Substitutions in a minibinder against a GIY-YIG nuclease family protein

The target is a GIY-YIG nuclease family protein from Bradyrhizobium.

Target sequence: MIDLADYTKPIRDALRNGGFACVYAVASADKTRVGYSQDLPSTITRLQASSPSELSLEGALWVPDRGIATNISKAVHCDLMPNRTSGGWFNLPAPSAAQAIEIAAFRIYPSAAMVWHNELMQQCRWRAIG

Starting binder sequence: SEFDDENEPDTPARRARLRRYARKRDRQRAAVRARLAALGKTVETATPEDLKQIFIQVVIALLDNYNAQ

Folding the sequences together gives this model.
Amino acid sequence: MIDLADYTKPIRDALRNGGFACVYAVASADKTRVGYSQDLPSTITRLQASSPSELSLEGALWVPDRGIATNISKAVHCDLMPNRTSGGWFNLPAPSAAQAIEIAAFRIYPSAAMVWHNELMQQCRWRAIG
Amino acid sequence: SEFDDENEPDTPARRARLRRYARKRDRQRAAVRARLAALGKTVETATPEDLKQIFIQVVIALLDNYNAQ
């Protein structure tokens, strides 16, 4: 579960300026969306605007660039095709989608740098304060 | 938006955005290599934990530059 309050403007801008991207899992009622984003708050705002249910951001895996994020997202869509309901939405629990992201990421890029959002925020906040 | 990128037509604006993205990626990759070299490592010899910590260090360095402005 992600709380975007820790994703402050300086951190948001640093990630965008560095060219980083993430693969996310977002829950809406009983469905989960998997996608990629270079600007996670903007993506969540757009998804919420088109969803009658309140969205819950289960997780986001940060990777060095958009190309890596796109490839992981595509692999997850292929892996989860039996559960697909529409577009990038899947009929499975959000934690299962996050696990699928991790599995696909390690399968495709076993040597790529990657870090889950909450760990990254914890490290950035702690070191930026210190 | 990220979900628009999969079906975005190949326009001059899209190509310009991708070129800016490629320059950012190249700078990031150079920063990662430099930090690995300081440890006596390459991307081929680094562990996954090395790569994660260096990823975090690159983000922190960008954050420090932002805060210094």

All structures and outcomes described here are computed predictions that have not been verified by measurement.

The first variant makes the substitution I60L in the binder's second helix, where Ile60 rests against target Cys124 and Arg127. Does it impair binding? No, predicted binding is left intact. Leucine, similarly sized and equally nonpolar, meets the same residues. The starting design remains the reference, the best design so far, on which each new variant is built.

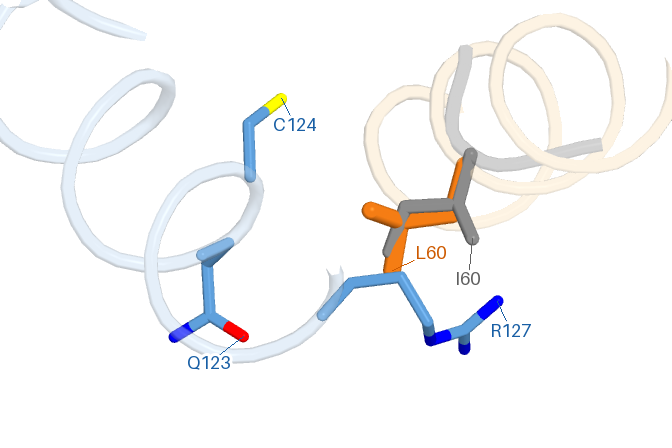
I60L beside target Gln123, Cys124 and Arg127, with the old side chain gray, the new one orange and target residues blue. Throughout, dashed lines are the polar contacts of just the one model drawn; the text goes by what most predictions agree on, which may be fewer bonds.

Binder Phe3, in the N-terminal loop, lies against target Arg46, and Leu63, in the second helix, against target Pro10 and Ile11. Would F3Q with L63I bind any differently from the reference? Yes, it is predicted to bind more strongly, and both substitutions carry forward. Gln3 makes a backbone hydrogen bond with target Tyr36, while Ile63 touches target Ile11, Cys124 and Arg127. Isoleucine's branching may suit the space between these target helices, though either substitution could be responsible.

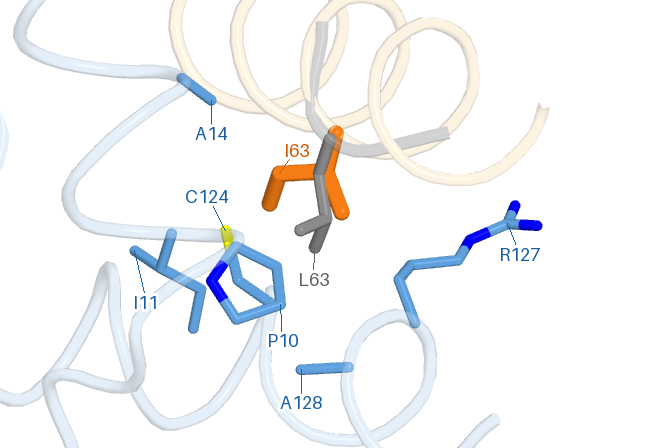
L63I among target Pro10, Ile11, Ala14, Cys124, Arg127 and Ala128.

Arg25 in the binder's first helix contacts target Asp65, and Ile56 in the second contacts target Val115 and Gln123. With R25H and I56W, does the binder become less sticky? Yes, it is predicted to be far less sticky, and the reference stands. No reliable bound arrangement emerges. Tryptophan may be too bulky here, or histidine may be a poor replacement for a positive charge beside aspartate.

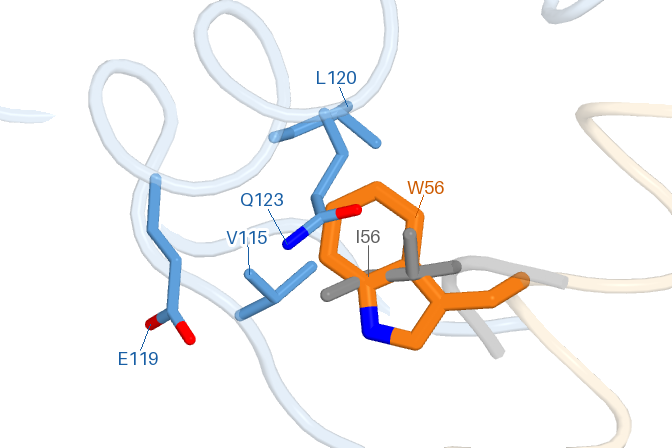
I56W with target Val115, Glu119, Leu120 and Gln123.

In the binder's loop, Ser1 grazes target Ser42 and Arg46, and Glu2 leans on target Tyr36. First-helix Gln28 hydrogen-bonds to the target backbone at Gly18 and Pro64 and lies against Phe20 and Pro64. How does combining S1W, E2I and Q28T look for binding? Promising: predicted binding improves, making this the reference. Trp1 only brushes Tyr36, Ile2 has no lasting partner, and Thr28 keeps Gly18 and Phe20. Binder Tyr21 gains hydrogen bonds to the target backbone at Gly19 and Arg66, which may help, but no single substitution can be credited.

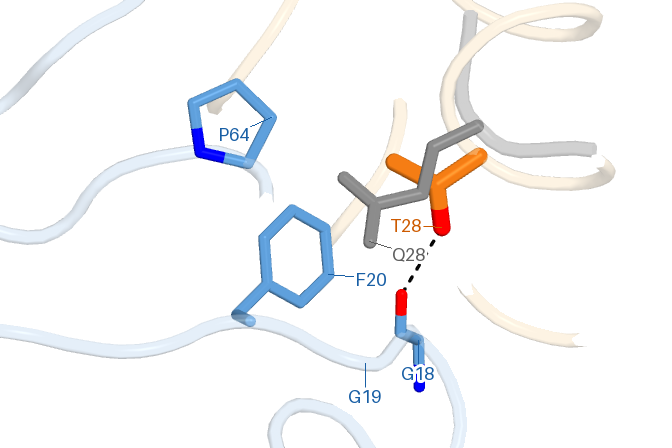
Q28T near target Gly18, Gly19, Phe20 and Pro64.

Binder Ile2 makes no stable contact with the target. What happens to binding if we restore glutamate with I2E? Nothing really; the prediction is roughly unchanged, and Ile2 stays. Glutamate finds no steady partner either, which suggests that isoleucine contributes little to the preceding gain.

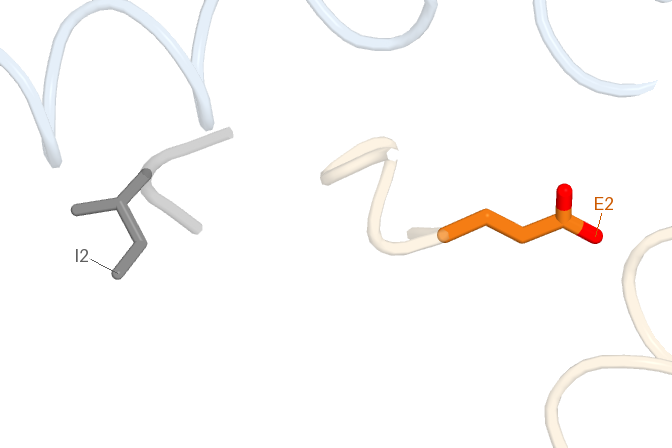
I2E, with the old binder laid onto the new pose and no target residue near enough to draw.

Val59, in the binder's second helix, nestles against target Leu15, Phe20 and Leu120. Does V59W impair binding? Yes, predicted binding is severely impaired, so valine is kept. The variant cannot be placed on the target with confidence. Valine probably fills a snug hydrophobic hollow, where a large indole ring would push the surfaces apart.

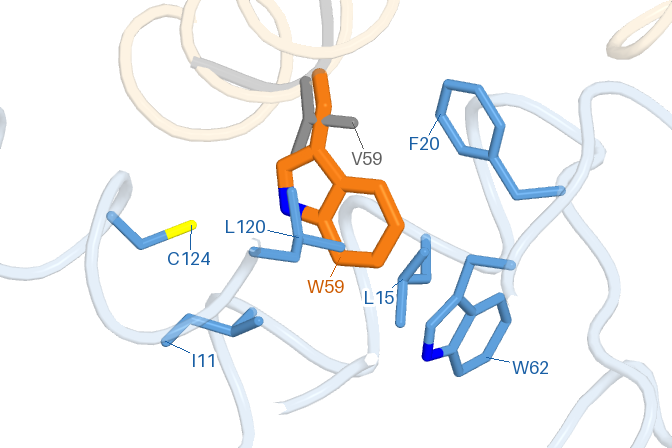
V59W amid target Ile11, Leu15, Phe20, Trp62, Leu120 and Cys124.

Back in the first helix, binder Thr28 hydrogen-bonds to the backbone of target Gly18 and touches Phe20. Would T28Y leave the binder binding any differently? Yes, more strongly in the model, and this becomes the reference. Tyr28 gives up the hydrogen bond and lies against target Phe20 and Pro64, whose rings plausibly favor an aromatic partner. Nearby shifts may also count: binder Tyr21 trades its bonds to the target backbone for one to target Gln38, and binder Lys24 bonds to the backbone of target Arg16.

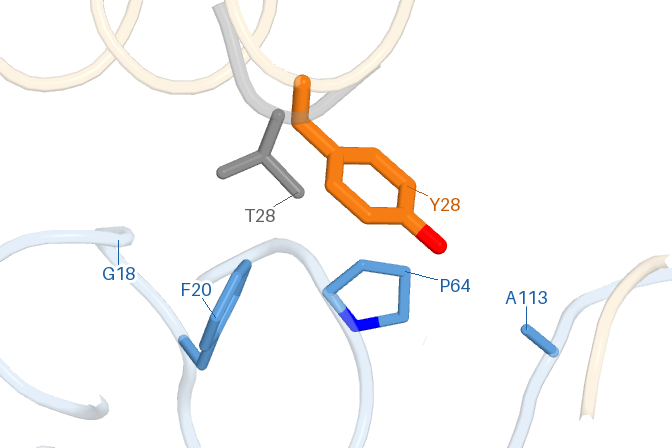
T28Y beside target Gly18, Phe20, Pro64 and Ala113.

Binder Arg25 touches target Asp65. In the second helix, Phe55 spreads over target Phe20, Trp62, Val63, Pro64, Ala113 and Val115, and binder Tyr66 covers target Pro10 and Asp13. With R25A, F55L and Y66L, does the binder become less sticky? Yes, less sticky by prediction, and none is kept. Ala25 still meets Asp65, but Leu55 loses Trp62 and Val115, and Leu66 exchanges Pro10 for target Ala14. An underfilled pocket around position 55 is a plausible cause, although the other substitutions may share the blame.

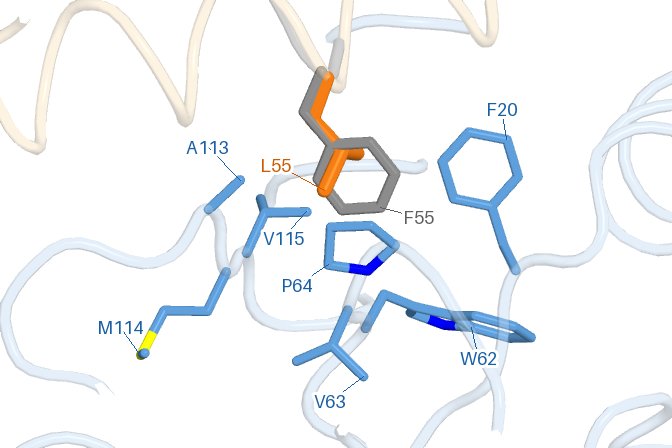
F55L with target Phe20, Trp62, Val63, Pro64, Ala113 and Val115.

Gln3 in the binder's loop now rests on target Tyr36. How does the reversal Q3F look for binding? Unremarkable, with predicted binding about the same, so Gln3 stays. Phenylalanine merely skims target Lys74. This points to L63I as the likelier source of the gain when positions 3 and 63 change together.

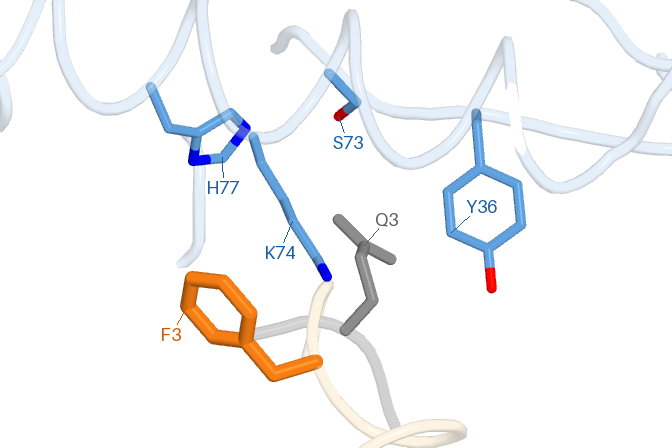
Q3F with target Tyr36, Ser73, Lys74 and His77.

Along the binder's second helix, Val58 grazes target Phe20, while Ile63 sits among target Pro10, Ile11, Cys124 and Arg127. What happens if we go with V58D and I63M? Predicted binding gets much weaker, and the reference holds. Asp58 still only grazes Phe20, Met63 loses Pro10 and Arg127, and binder Asn67 loses its hydrogen bond to the Arg127 backbone. A charge beside a nonpolar patch may be costly, flexible methionine may fit less well, or both.

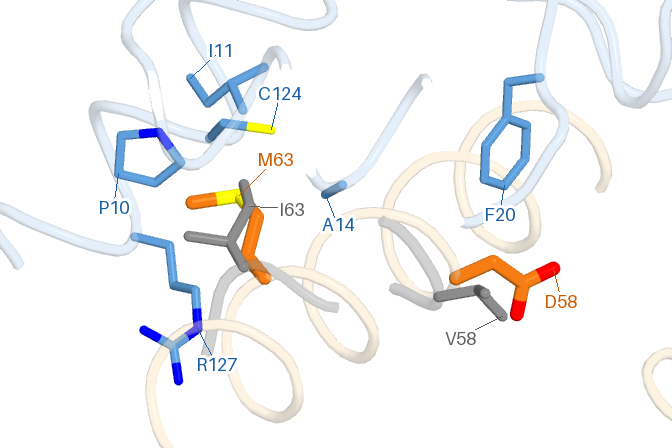
I63M and V58D with target Pro10, Ile11, Ala14, Phe20, Cys124 and Arg127.

Lys52, early in the binder's second helix, lies along target Val115 and forms a salt bridge with Glu119. Does K52G impair binding? Yes, the predicted loss is large, and lysine is retained. Gly52 makes only glancing contact with target Ala113. Removing the side chain leaves nothing to replace those interactions, and glycine's flexibility may also loosen the helix.

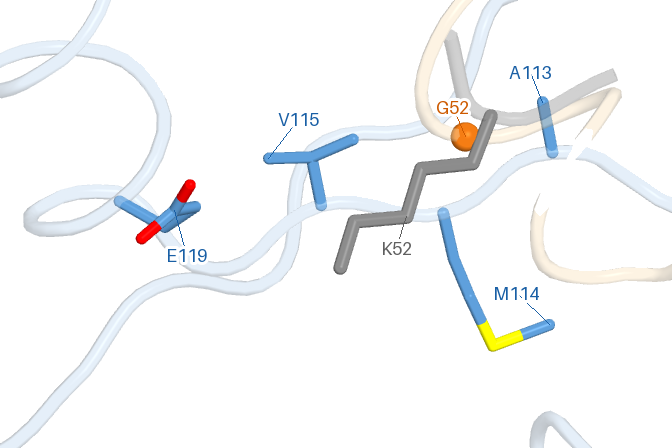
K52G near target Ala113, Met114, Val115 and Glu119.

In the binder's loop, Trp1 brushes target His77 and Gln3 contacts target Tyr36. Would W1F with Q3Y bind any differently from the reference? No, essentially no differently in the model, and neither is adopted. Neither new ring settles on the target, suggesting that the old contacts are worth little.

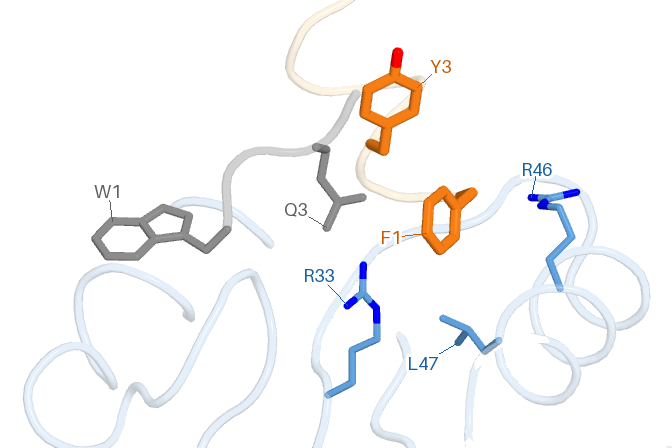
W1F and Q3Y with target Arg33, Arg46 and Leu47, the old binder laid onto the new pose.

Binder Asp5, in the loop, forms a salt bridge with target Arg66, and second-helix Ile56 touches target Gln123. With D5M and I56F, does the binder become less sticky? No, it is predicted to be about equally sticky, so the reference stays. Met5 lies against Arg66, and Phe56 reaches target Val115, Glu119, Leu120 and Gln123. The broader packing may be offset by losing the salt bridge and the contact of binder Leu62 with target Phe20.

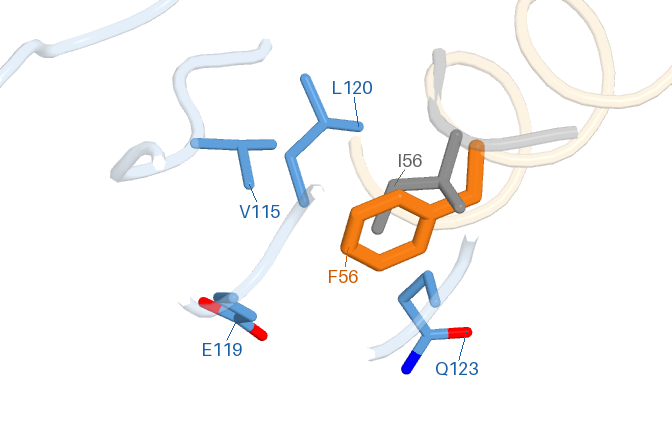
I56F beside target Val115, Glu119, Leu120 and Gln123.

Binder Trp1 skims target His77, while second-helix Ile60 leans on target Arg127. How does W1S with I60L look for binding? Unremarkable: computed binding is about level, and the reference is unchanged. Ser1 grazes target Thr43, and Leu60 touches target Cys124 and Arg127. With both Trp1 and Ile2 apparently dispensable, Q28T becomes the likeliest contributor to their shared gain.

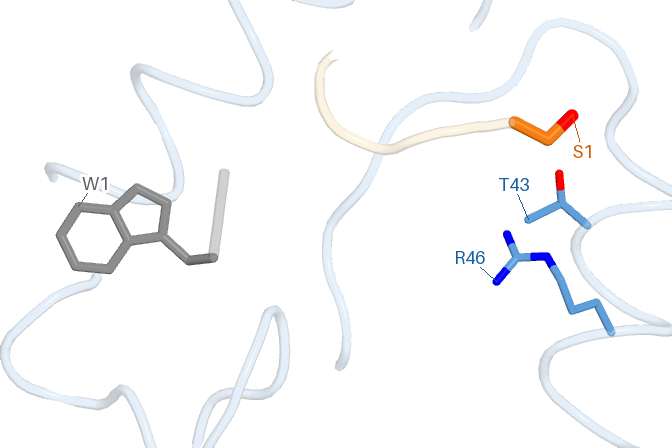
W1S with target Thr43 and Arg46, the old binder laid onto the new pose.

In the binder's first helix, Tyr21 hydrogen-bonds to target Gln38 and rests against it and Arg66, while binder Arg27 just reaches target Asn17. What happens if we go with Y21N and R27T? Very little; predicted binding is roughly unchanged, and neither carries forward. Asn21 only brushes Gln38 and Arg66, and Thr27 has no steady partner. The contacts do not explain why losing the tyrosine costs so little.

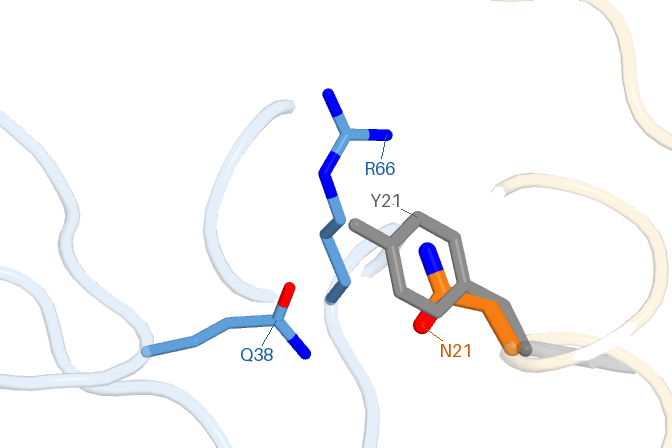
Y21N beside target Gln38 and Arg66.

Binder Arg27 grazes target Asn17, and binder Lys52 engages target Val115 and Glu119. Does R27L with K52T impair binding? No, modelled binding is left intact, and the reference stands. Leu27 makes no lasting contact, while Thr52 hydrogen-bonds to the backbone of target Met114. The salt bridge to Glu119 therefore looks replaceable, and glycine's penalty may come from offering no substitute contact or from weakening the helix.

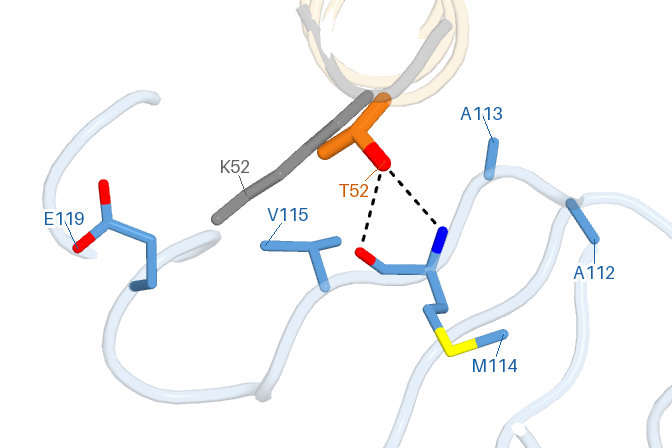
K52T with target Ala112, Ala113, Met114, Val115 and Glu119.

In the binder's loop, Trp1 brushes target His77, Gln3 touches target Tyr36, and Asp5 pairs with target Arg66. Would W1D, Q3R and D5F together change binding? No, the prediction is essentially the same, and none is adopted. Asp1 forms a salt bridge with target Arg33, Arg3 finds no stable partner, and Phe5 rests on Arg66. The loop seems able to exchange one set of weak contacts for another.

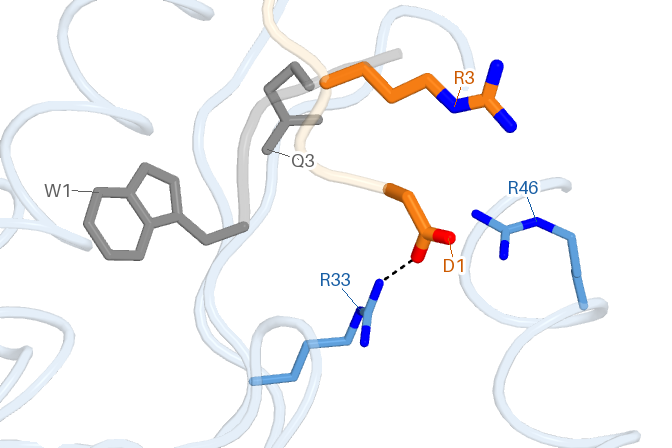
W1D and Q3R with target Arg33 and Arg46, the old binder laid onto the new pose.

Binder Gln3 contacts target Tyr36, while second-helix Leu51 and Ile60 contact target Ala113 and Arg127, respectively. With Q3M, L51M and I60A, does the binder become less sticky? No, it is expected to be about as sticky, and the reference remains. Met3 has no steady contact, Met51 skims Ala113, and Ala60 touches target Cys124. Binder Asp64 loses its salt bridge to Arg127, but binder Tyr66 gains a hydrogen bond to target Asn17, so losses and gains may balance.

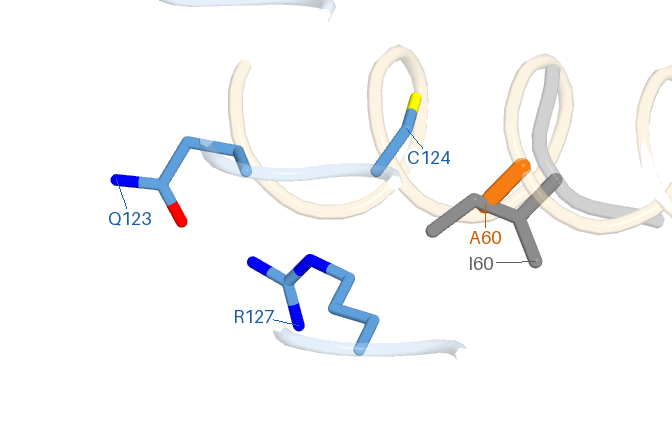
I60A near target Gln123, Cys124 and Arg127.

The best design overall carries S1W, E2I, F3Q, Q28Y and L63I, and is predicted to bind far better than the start, with a confidently modelled interface.

Final binder sequence: WIQDDENEPDTPARRARLRRYARKRDRYRAAVRARLAALGKTVETATPEDLKQIFIQVVIALIDNYNAQ

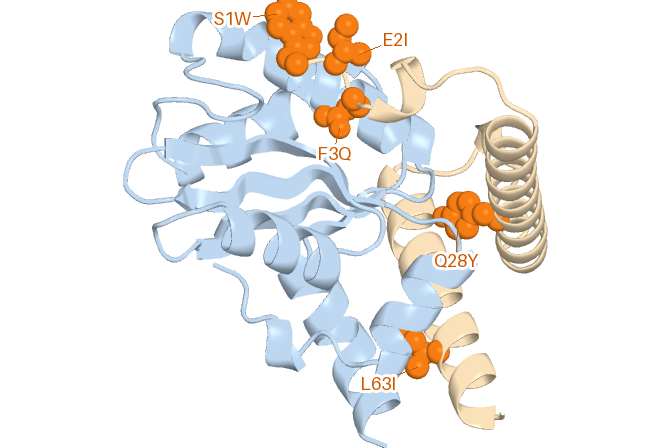
The whole final complex, with the target pale blue, the binder pale orange and side chains that differ from the start as orange spheres.

The predictions favor a binder whose second helix presents closely fitting nonpolar side chains. These are a small valine at 59 against target Leu15, Phe20 and Leu120, a branched isoleucine at 63 between target Ile11 and Cys124, and probably a phenylalanine at 55 reaching target Trp62 and Val115. In the first helix, they favor tyrosine at 28 against target Phe20 and Pro64, the one gain traced to a single substitution. Binder position 52 appears to need a side chain that engages the target, whether lysine or threonine.

The binder's N-terminal loop and positions 21, 27, 51 and 60 tolerate the replacements tried, and position 56 accepts phenylalanine. The predictions argue most clearly against tryptophan at 59 and glycine at 52. They also disfavor R25H with I56W, V58D with I63M and, less severely, R25A with F55L and Y66L, though the responsible member of each group remains uncertain.